# Mutating an antibody Fv against an HPr family phosphocarrier protein

The target is an HPr family phosphocarrier protein from Thermoprotei.

Target sequence: MTVEASFKILNRLGLHARPAALFVKTCRKFKSKIVIFKGDRMADAKNILQVLALDVNQGDEIKVVIEGEDEKEAYMEIENLIKKVLPEVDRG

Starting Fv, with heavy and light chains each numbered sequentially: VH: QVQLVQSGAEVKKPGASVKVSCKASGYTYKLIIFGWFRQAPGQGLEWIGDILPSFGLTNYNEIFKGKATMTADTSTNTAYMELSSLRSEDTAVYYCSRVDAPPYPDYWGQGTLVTVSS VL: DIQMTQRPDSLSASVGDRVTMSCKSSQSLSLGNYLITMLTWYQQKPGQPPKLLIYWGSKLESGVPDRFSGSGSGTDFTFTISSLQPEDIATYYCQNSINNVYTFGQGTKVEIK

Modelled complex:
Amino acid sequence: MTVEASFKILNRLGLHARPAALFVKTCRKFKSKIVIFKGDRMADAKNILQVLALDVNQGDEIKVVIEGEDEKEAYMEIENLIKKVLPEVDRG
Amino acid sequence: QVQLVQSGAEVKKPGASVKVSCKASGYTYKLIIFGWFRQAPGQGLEWIGDILPSFGLTNYNEIFKGKATMTADTSTNTAYMELSSLRSEDTAVYYCSRVDAPPYPDYWGQGTLVTVSS
Amino acid sequence: DIQMTQRPDSLSASVGDRVTMSCKSSQSLSLGNYLITMLTWYQQKPGQPPKLLIYWGSKLESGVPDRFSGSGSGTDFTFTISSLQPEDIATYYCQNSINNVYTFGQGTKVEIK
């Protein structure tokens, strides 16, 4: 089983600084494998170095791929984080 | 072309420390991850850790925590890896590499032989 | 931790032979209905650093001859040299980087008869 979804990044800093730290911390809560794509580049969502190196900025679209026993729970929390939490705590 | 040039071979006594450097040059992304690996004589490759110099962030293989310390100098595009409390089993060739997205080492330095002997 | 096991440990073949070796992981390395495979193959010649040949299980790195190929998904992967050349004498390693850890197989040494 695999969950795939695309998101537009709405918060000011994208996946940098504290937003990146929060994103990685959130992903690390789950046992599922979680990867993100920006175009043809990819990062392990649980690795802060790789996420930062992906250079995700406001307005970018990312694809999130989640696979594991808690994939649905991970998806729900990641969706809430990207669509609601990050835009609220990191306003443009 | 991306090029990674490492410091020269070292001979050390047990208990000493060694610091290996890795200088990157050529066309690279602004956000470069340096990976460190080692290979004991006649053996396979072992990951030590990686560092993202732009943010000063490190990620260590658990078995090297407390043994290896990675640092970097962004002004010279140079990464460093220091090993402490050397033992004979630390004798190996130490490699740096660039870890790009997708997350795999793609360019490697020439290697630095560290020999630890009494 | 994901363990990587390569087979065979070594092999001998003649120039022009098709050479095949395997890599098996303790956990699946494939994601997205096996469209993305987190497996990399390296060539290492004596006294030299590893050289990237194949990433994402089957994608050939720029400048690598097309006699090299990778296939497989999930936990079982195959590396093939379609026509062995003298310069292909090396040890070949599979490697994964999923779950924030880099793990290599023990290598397969290729020699000429």

All structures and binding effects described here are computed predictions, not laboratory measurements.

## 1. Light I98W

Here light I98W raises predicted binding. The isoleucine in CDR-L3 rests against target K33 alone, while tryptophan also reaches target V35 and D44. Its broad ring probably covers this strand surface better, outweighing a lost contact between heavy L57 and target I48. The mutant becomes the baseline.

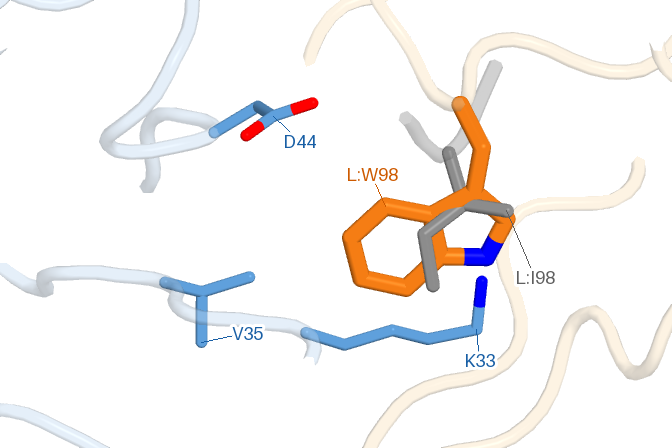
Light I98W beside target K33, V35 and D44, with the old side chain gray, the new one orange and target residues blue. These views use one predicted model apiece and draw its polar contacts as dashes; the description keeps to bonds found in a majority of the models.

## 2. Heavy A101S and P103G, light W98Y

Against the baseline, the variant with heavy A101S, heavy P103G and light W98Y loses heavily on predicted affinity. Serine gains a hydrogen bond to the target M42 backbone, but glycine gives up proline's packing on target M42 and Q50, and tyrosine only grazes target K33. The binder also shifts on the target, perhaps because both CDR3 loops lose support together.

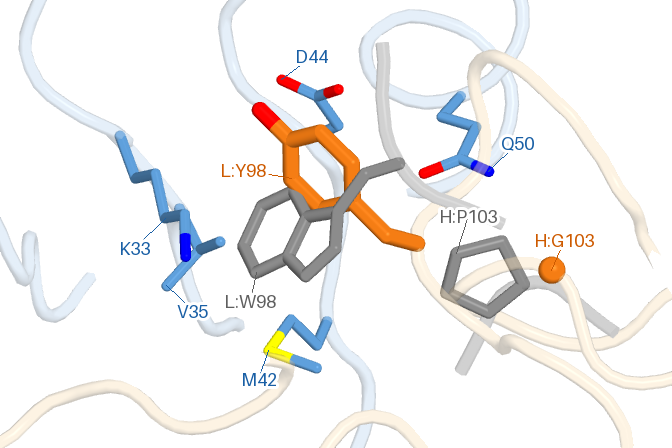
Light W98Y and heavy P103G with target K33, V35, M42, D44 and Q50.

## 3. Heavy S54R and A101Q, light Y34R

Heavy S54R, heavy A101Q and light Y34R are predicted to make the Fv a tighter binder. Alanine touches only target R41, whereas glutamine extends to target M42 and A53 and hydrogen-bonds to the Q50 backbone. Heavy Y29 also gains contacts with target R41 and the A53 backbone. Neither new arginine holds a steady contact, so glutamine is a plausible contributor, though it is not tested alone. All three mutations enter the baseline.

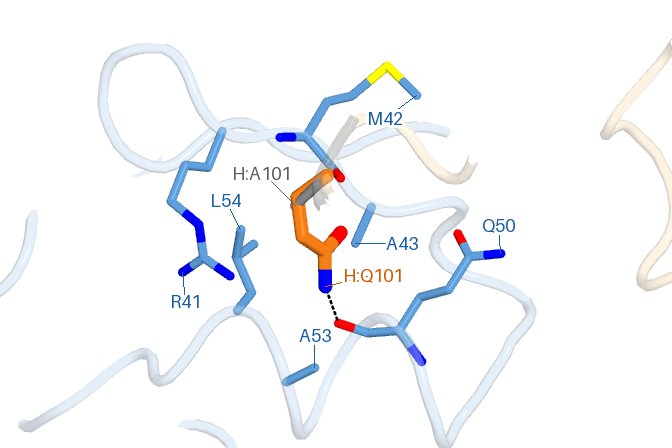
Heavy A101Q among target R41, M42, Q50, A53 and L54.

## 4. Light G32K and N99D

With light G32K and N99D, the modelled interaction is essentially undisturbed in strength. Lysine keeps the backbone hydrogen bond to target E67, touches target T2 and forms a salt bridge with target E4. Aspartate pairs with target K33. These gains may be offset by the lysine's closeness to positive target K63 and the loss of light S28's hydrogen bond to target K33. The baseline stays.

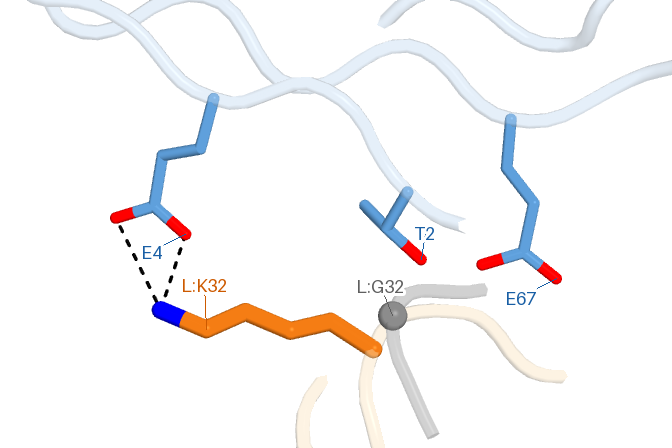
Light G32K near target T2, E4 and E67.

## 5. Heavy L31G, P103L and P105F

Here heavy L31G, P103L and P105F lower predicted binding. Glycine loses most of leucine's contact with target A53 and D55. Heavy L103 still meets target M42 and Q50, and heavy position 105 has no steady contact either way. Hydrogen bonds from heavy Y29 and Q101 to the target backbone disappear, suggesting that the loops sit less well. None of the mutations is kept.

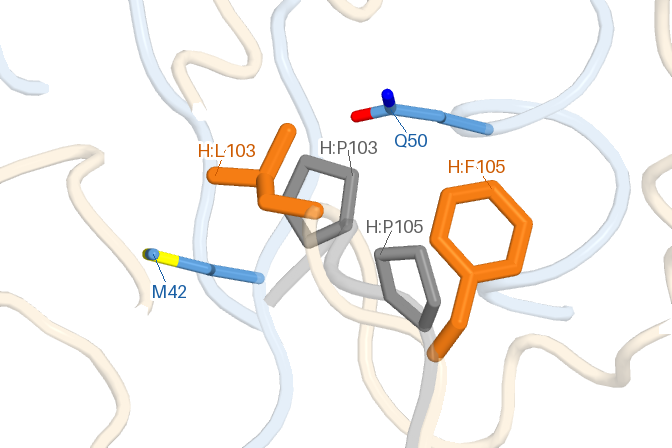
Heavy P103L and P105F with target M42 and Q50.

## 6. Heavy L57N and T58A

Against the baseline, the heavy L57N and T58A variant wins on predicted affinity. Asparagine lies against target helix residues L49 and L52, where leucine reaches only L49. Heavy position 58 remains marginal. Nearby, heavy D50 gains contact with target L49, heavy L52 meets target A53, and heavy N59 hydrogen-bonds to target N47. CDR-H2 seems to settle better as a whole, and both mutations join the baseline.

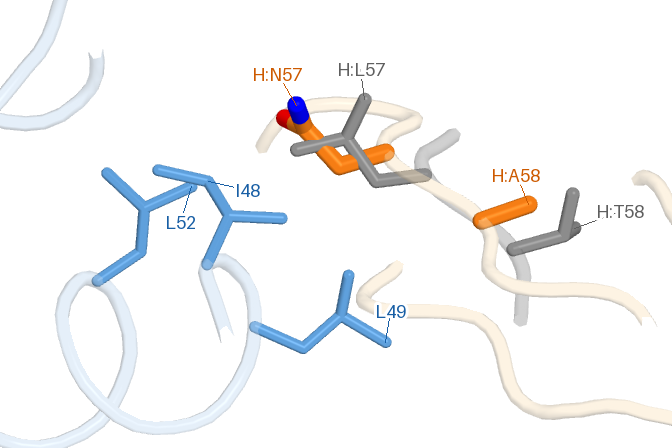
Heavy L57N and T58A beside target I48, L49 and L52.

## 7. Heavy L31G and P103L

Heavy L31G and P103L are expected to make the Fv a looser binder. Glycine again withdraws from target A53 and D55, while leucine spreads beyond target Q50 to M42, A43 and D44. Heavy R54 gains a salt bridge with target D55, but heavy N59 and D100 lose hydrogen bonds. The added contacts apparently do not compensate, and the pair is unfavorable even without heavy P105F.

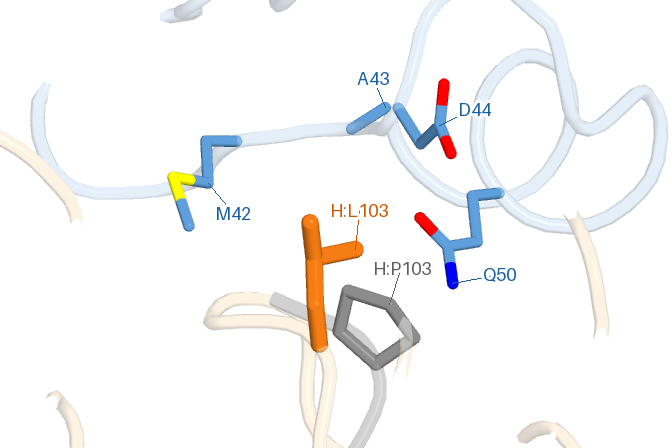
Heavy P103L with target M42, A43, D44 and Q50.

## 8. Heavy L31R

After heavy L31R, the computed interaction is about as strong as before. Arginine preserves leucine's contacts with target A53 and D55 and adds a salt bridge to the latter. Heavy Y29, N57 and Q101 each lose some packing, which may cancel the benefit. The baseline keeps leucine.

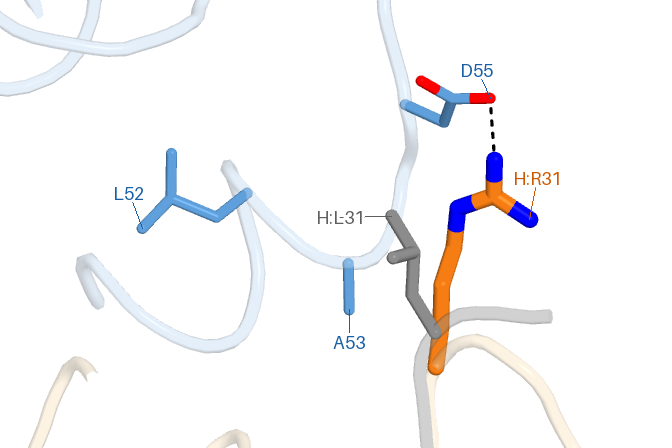
Heavy L31R near target L52, A53 and D55.

## 9. Heavy Y29L, K30S and Q101P

Here heavy Y29L, K30S and Q101P reduce predicted binding. Both CDR-H1 positions let go of the target, ending lysine's salt bridge with target D55. Proline still touches target R41 and A53 but has no side-chain amide to replace glutamine's hydrogen bonds to target R41 and Q50. That loss is a plausible cause, though the mutations are not separated.

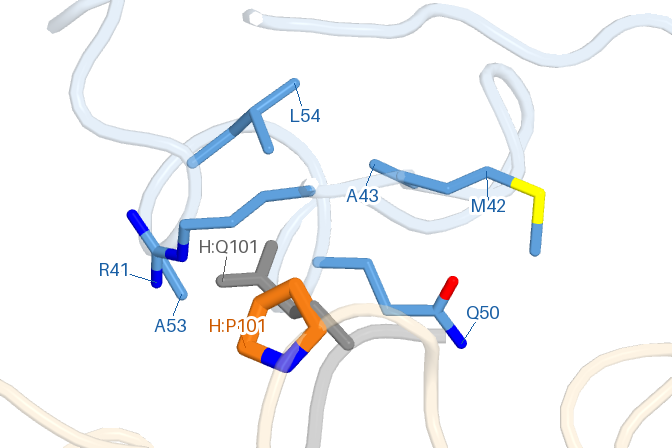
Heavy Q101P among target R41, Q50, A53 and L54.

## 10. Heavy N59R and P102A, light N100A

The variant with heavy N59R, heavy P102A and light N100A loses to the baseline on modelled affinity. Arginine reproduces asparagine's contacts with target N47 and L49. Heavy A102 only brushes target M42, where proline sits firmly, and light A100 loses the hydrogen bond to target N47. Heavy D100's backbone bond to target Q50 also goes. The alanines look the likelier culprits, but neither is isolated.

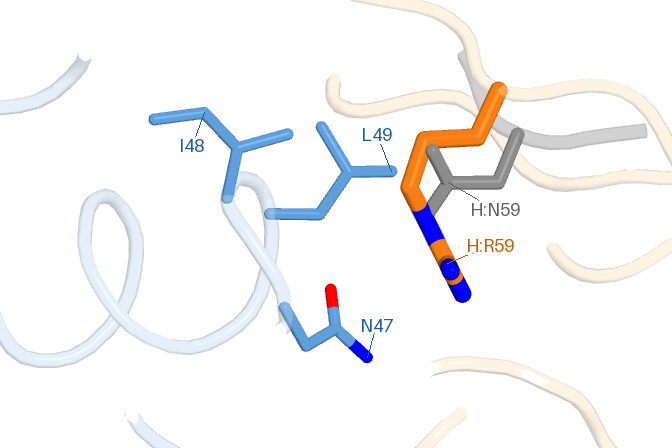
Heavy N59R beside target N47, I48 and L49.

## 11. Heavy L31D and P103D, light Y102L

Heavy L31D, heavy P103D and light Y102L make for a looser binder in the prediction. Heavy D31 loses leucine's packing and may be repelled by target D55. Heavy D103 still meets target Q50, although burying its charge could be costly. Light L102 drops a faint contact with target N47. The baseline is unchanged.

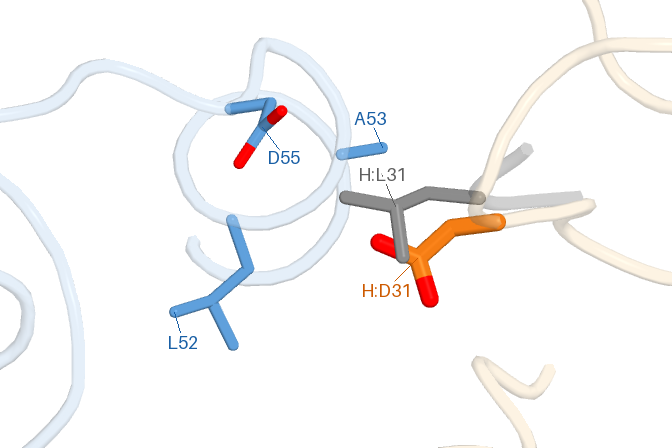
Heavy L31D with target L52, A53 and D55.

## 12. Light W98Y

Due to light W98Y, the predicted interaction is undermined. Tyrosine holds target K33 but misses V35 and D44, much like the original isoleucine. Heavy D100 and Q101 also lose hydrogen bonds. This single mutation suggests that an aromatic ring is not enough, and that the patch favors tryptophan's larger surface.

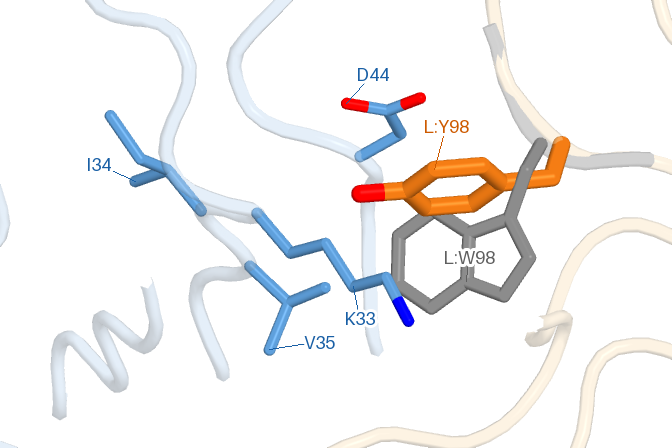
Light W98Y against target K33, I34, V35 and D44.

## 13. Heavy Q101F and P102Y

Here heavy Q101F and P102Y lower computed binding. Phenylalanine retains target R41 and A53 and makes a backbone hydrogen bond with target M42, but forfeits glutamine's hydrogen bonds and its packing on target Q50 and L54. Tyrosine engages target D40 instead of M42. The bulky rings seem to trade away a better fit against the helix.

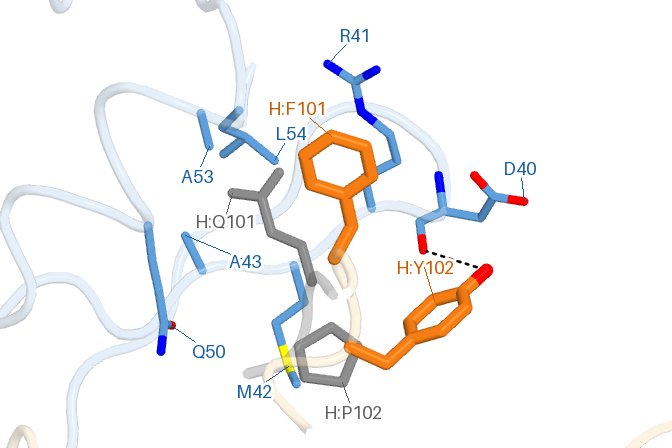
Heavy Q101F and P102Y with target D40, R41, M42, Q50, A53 and L54.

## 14. Heavy D50Y and P102F, light L31I

Against the baseline, the mutant with heavy D50Y, heavy P102F and light L31I loses by a wide margin on predicted affinity. Tyrosine gains a hydrogen bond to target N47 while heavy N59 loses its own. Phenylalanine scarcely reaches target M42, and heavy D100 loses its bond to target Q50. Isoleucine keeps all of leucine's partners. Crowding is possible, but the contacts do not explain so large a drop.

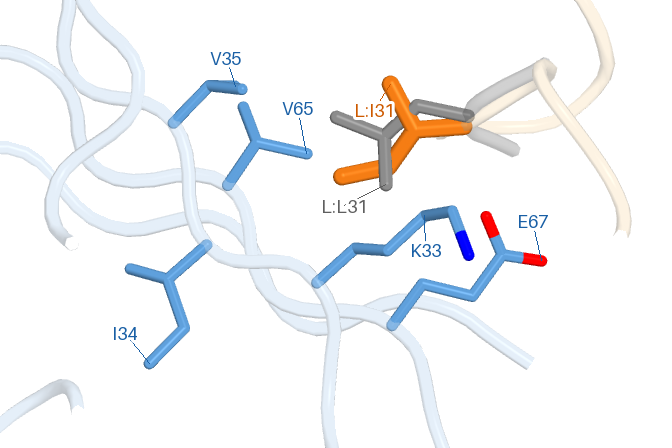
Light L31I beside target K33, V35, V65 and E67.

## 15. Heavy I51L

Heavy I51L is predicted to leave the binder neither tighter nor looser. Both side chains only skim target L49, so exchanging similar hydrophobic residues here probably matters little. Isoleucine stays in the baseline.

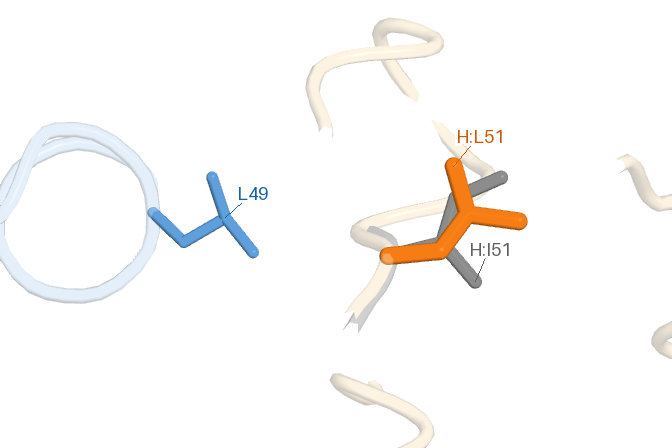
Heavy I51L near target L49.

## 16. Heavy K30R

With heavy K30R, the modelled interaction holds about steady. Arginine keeps the positive charge but not lysine's salt bridge with target D55, which suggests that this bridge contributes little. The mutation is not carried forward.

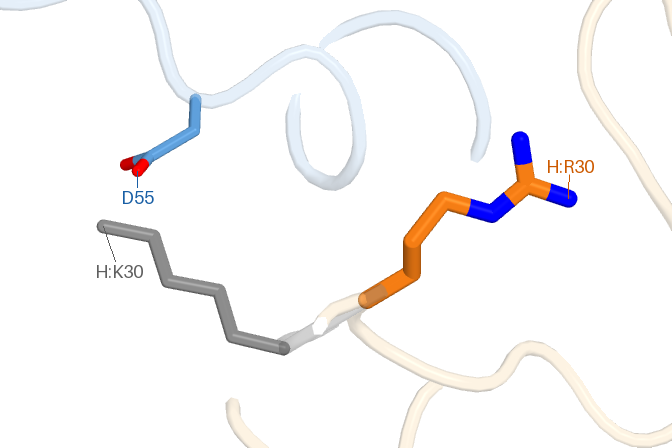
Heavy K30R with target D55.

## 17. Heavy Y29N, L31P and D100N

Here heavy Y29N, L31P and D100N keep predicted binding steady. Heavy N29 leaves the target, and heavy P31 only grazes target A53. Heavy N100 loses the salt bridge with target R41 but preserves the backbone hydrogen bond to target Q50. The lost contacts appear dispensable, unless something such as loop stiffening by proline compensates. The baseline stands.

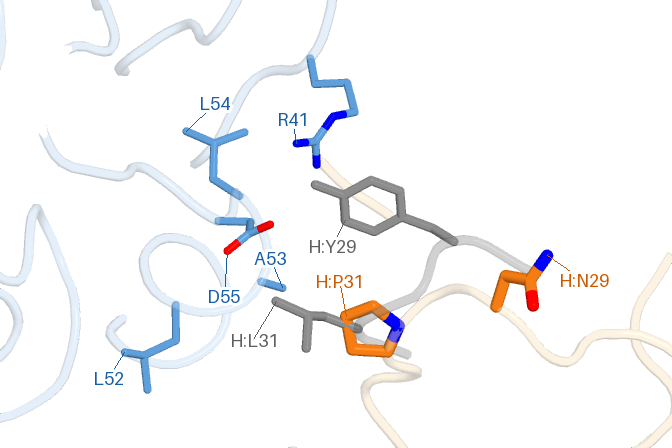
Heavy L31P and Y29N near target R41, L52, A53, L54 and D55.

## The best design

Mutant 6 is the best overall and is predicted to bind far better than the start, with a confidently modelled interface. It carries heavy S54R, L57N, T58A and A101Q, plus light Y34R and I98W.

Final sequence: VH: QVQLVQSGAEVKKPGASVKVSCKASGYTYKLIIFGWFRQAPGQGLEWIGDILPRFGNANYNEIFKGKATMTADTSTNTAYMELSSLRSEDTAVYYCSRVDQPPYPDYWGQGTLVTVSS VL: DIQMTQRPDSLSASVGDRVTMSCKSSQSLSLGNRLITMLTWYQQKPGQPPKLLIYWGSKLESGVPDRFSGSGSGTDFTFTISSLQPEDIATYYCQNSWNNVYTFGQGTKVEIK

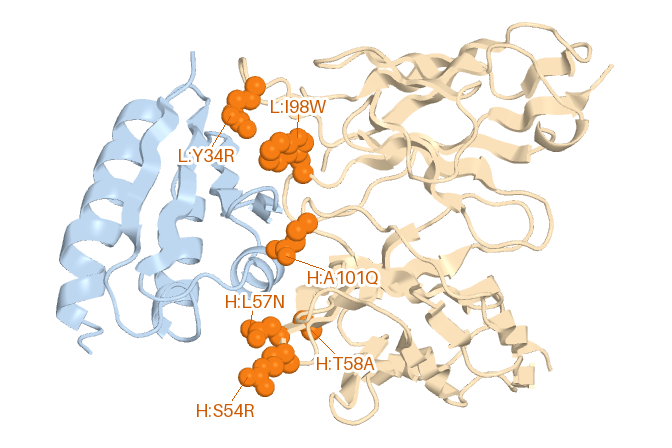
The final complex, with the target pale blue, the binder pale orange and side chains that differ from the start as orange spheres.

## What the predictions favor

On the target strands, the predictions favor tryptophan at light 98, spanning target K33, V35 and D44. This is the best isolated preference. Hydrophobic light L31, I36 and M38 cover the adjoining surface.

Along the target helix, they favor glutamine at heavy 101, whose long, polar side chain links target R41 and Q50. Hydrophobic heavy I33, L52 and F55 cover target L49, L52 and A53, helped by the heavy N57 and A58 pair. Heavy N59 and light N100 supply hydrogen bonds to target N47.

The predictions discourage tyrosine at light 98 and replacement of the prolines at heavy 102 and 103. Every mutant lacking either proline fares worse, though each also carries other mutations. Losing heavy D100's backbone bond to target Q50 likewise accompanies weaker predicted binding. Extra salt bridges bring no clear gain, so close packing and well-placed hydrogen bonds appear to matter more than added charge.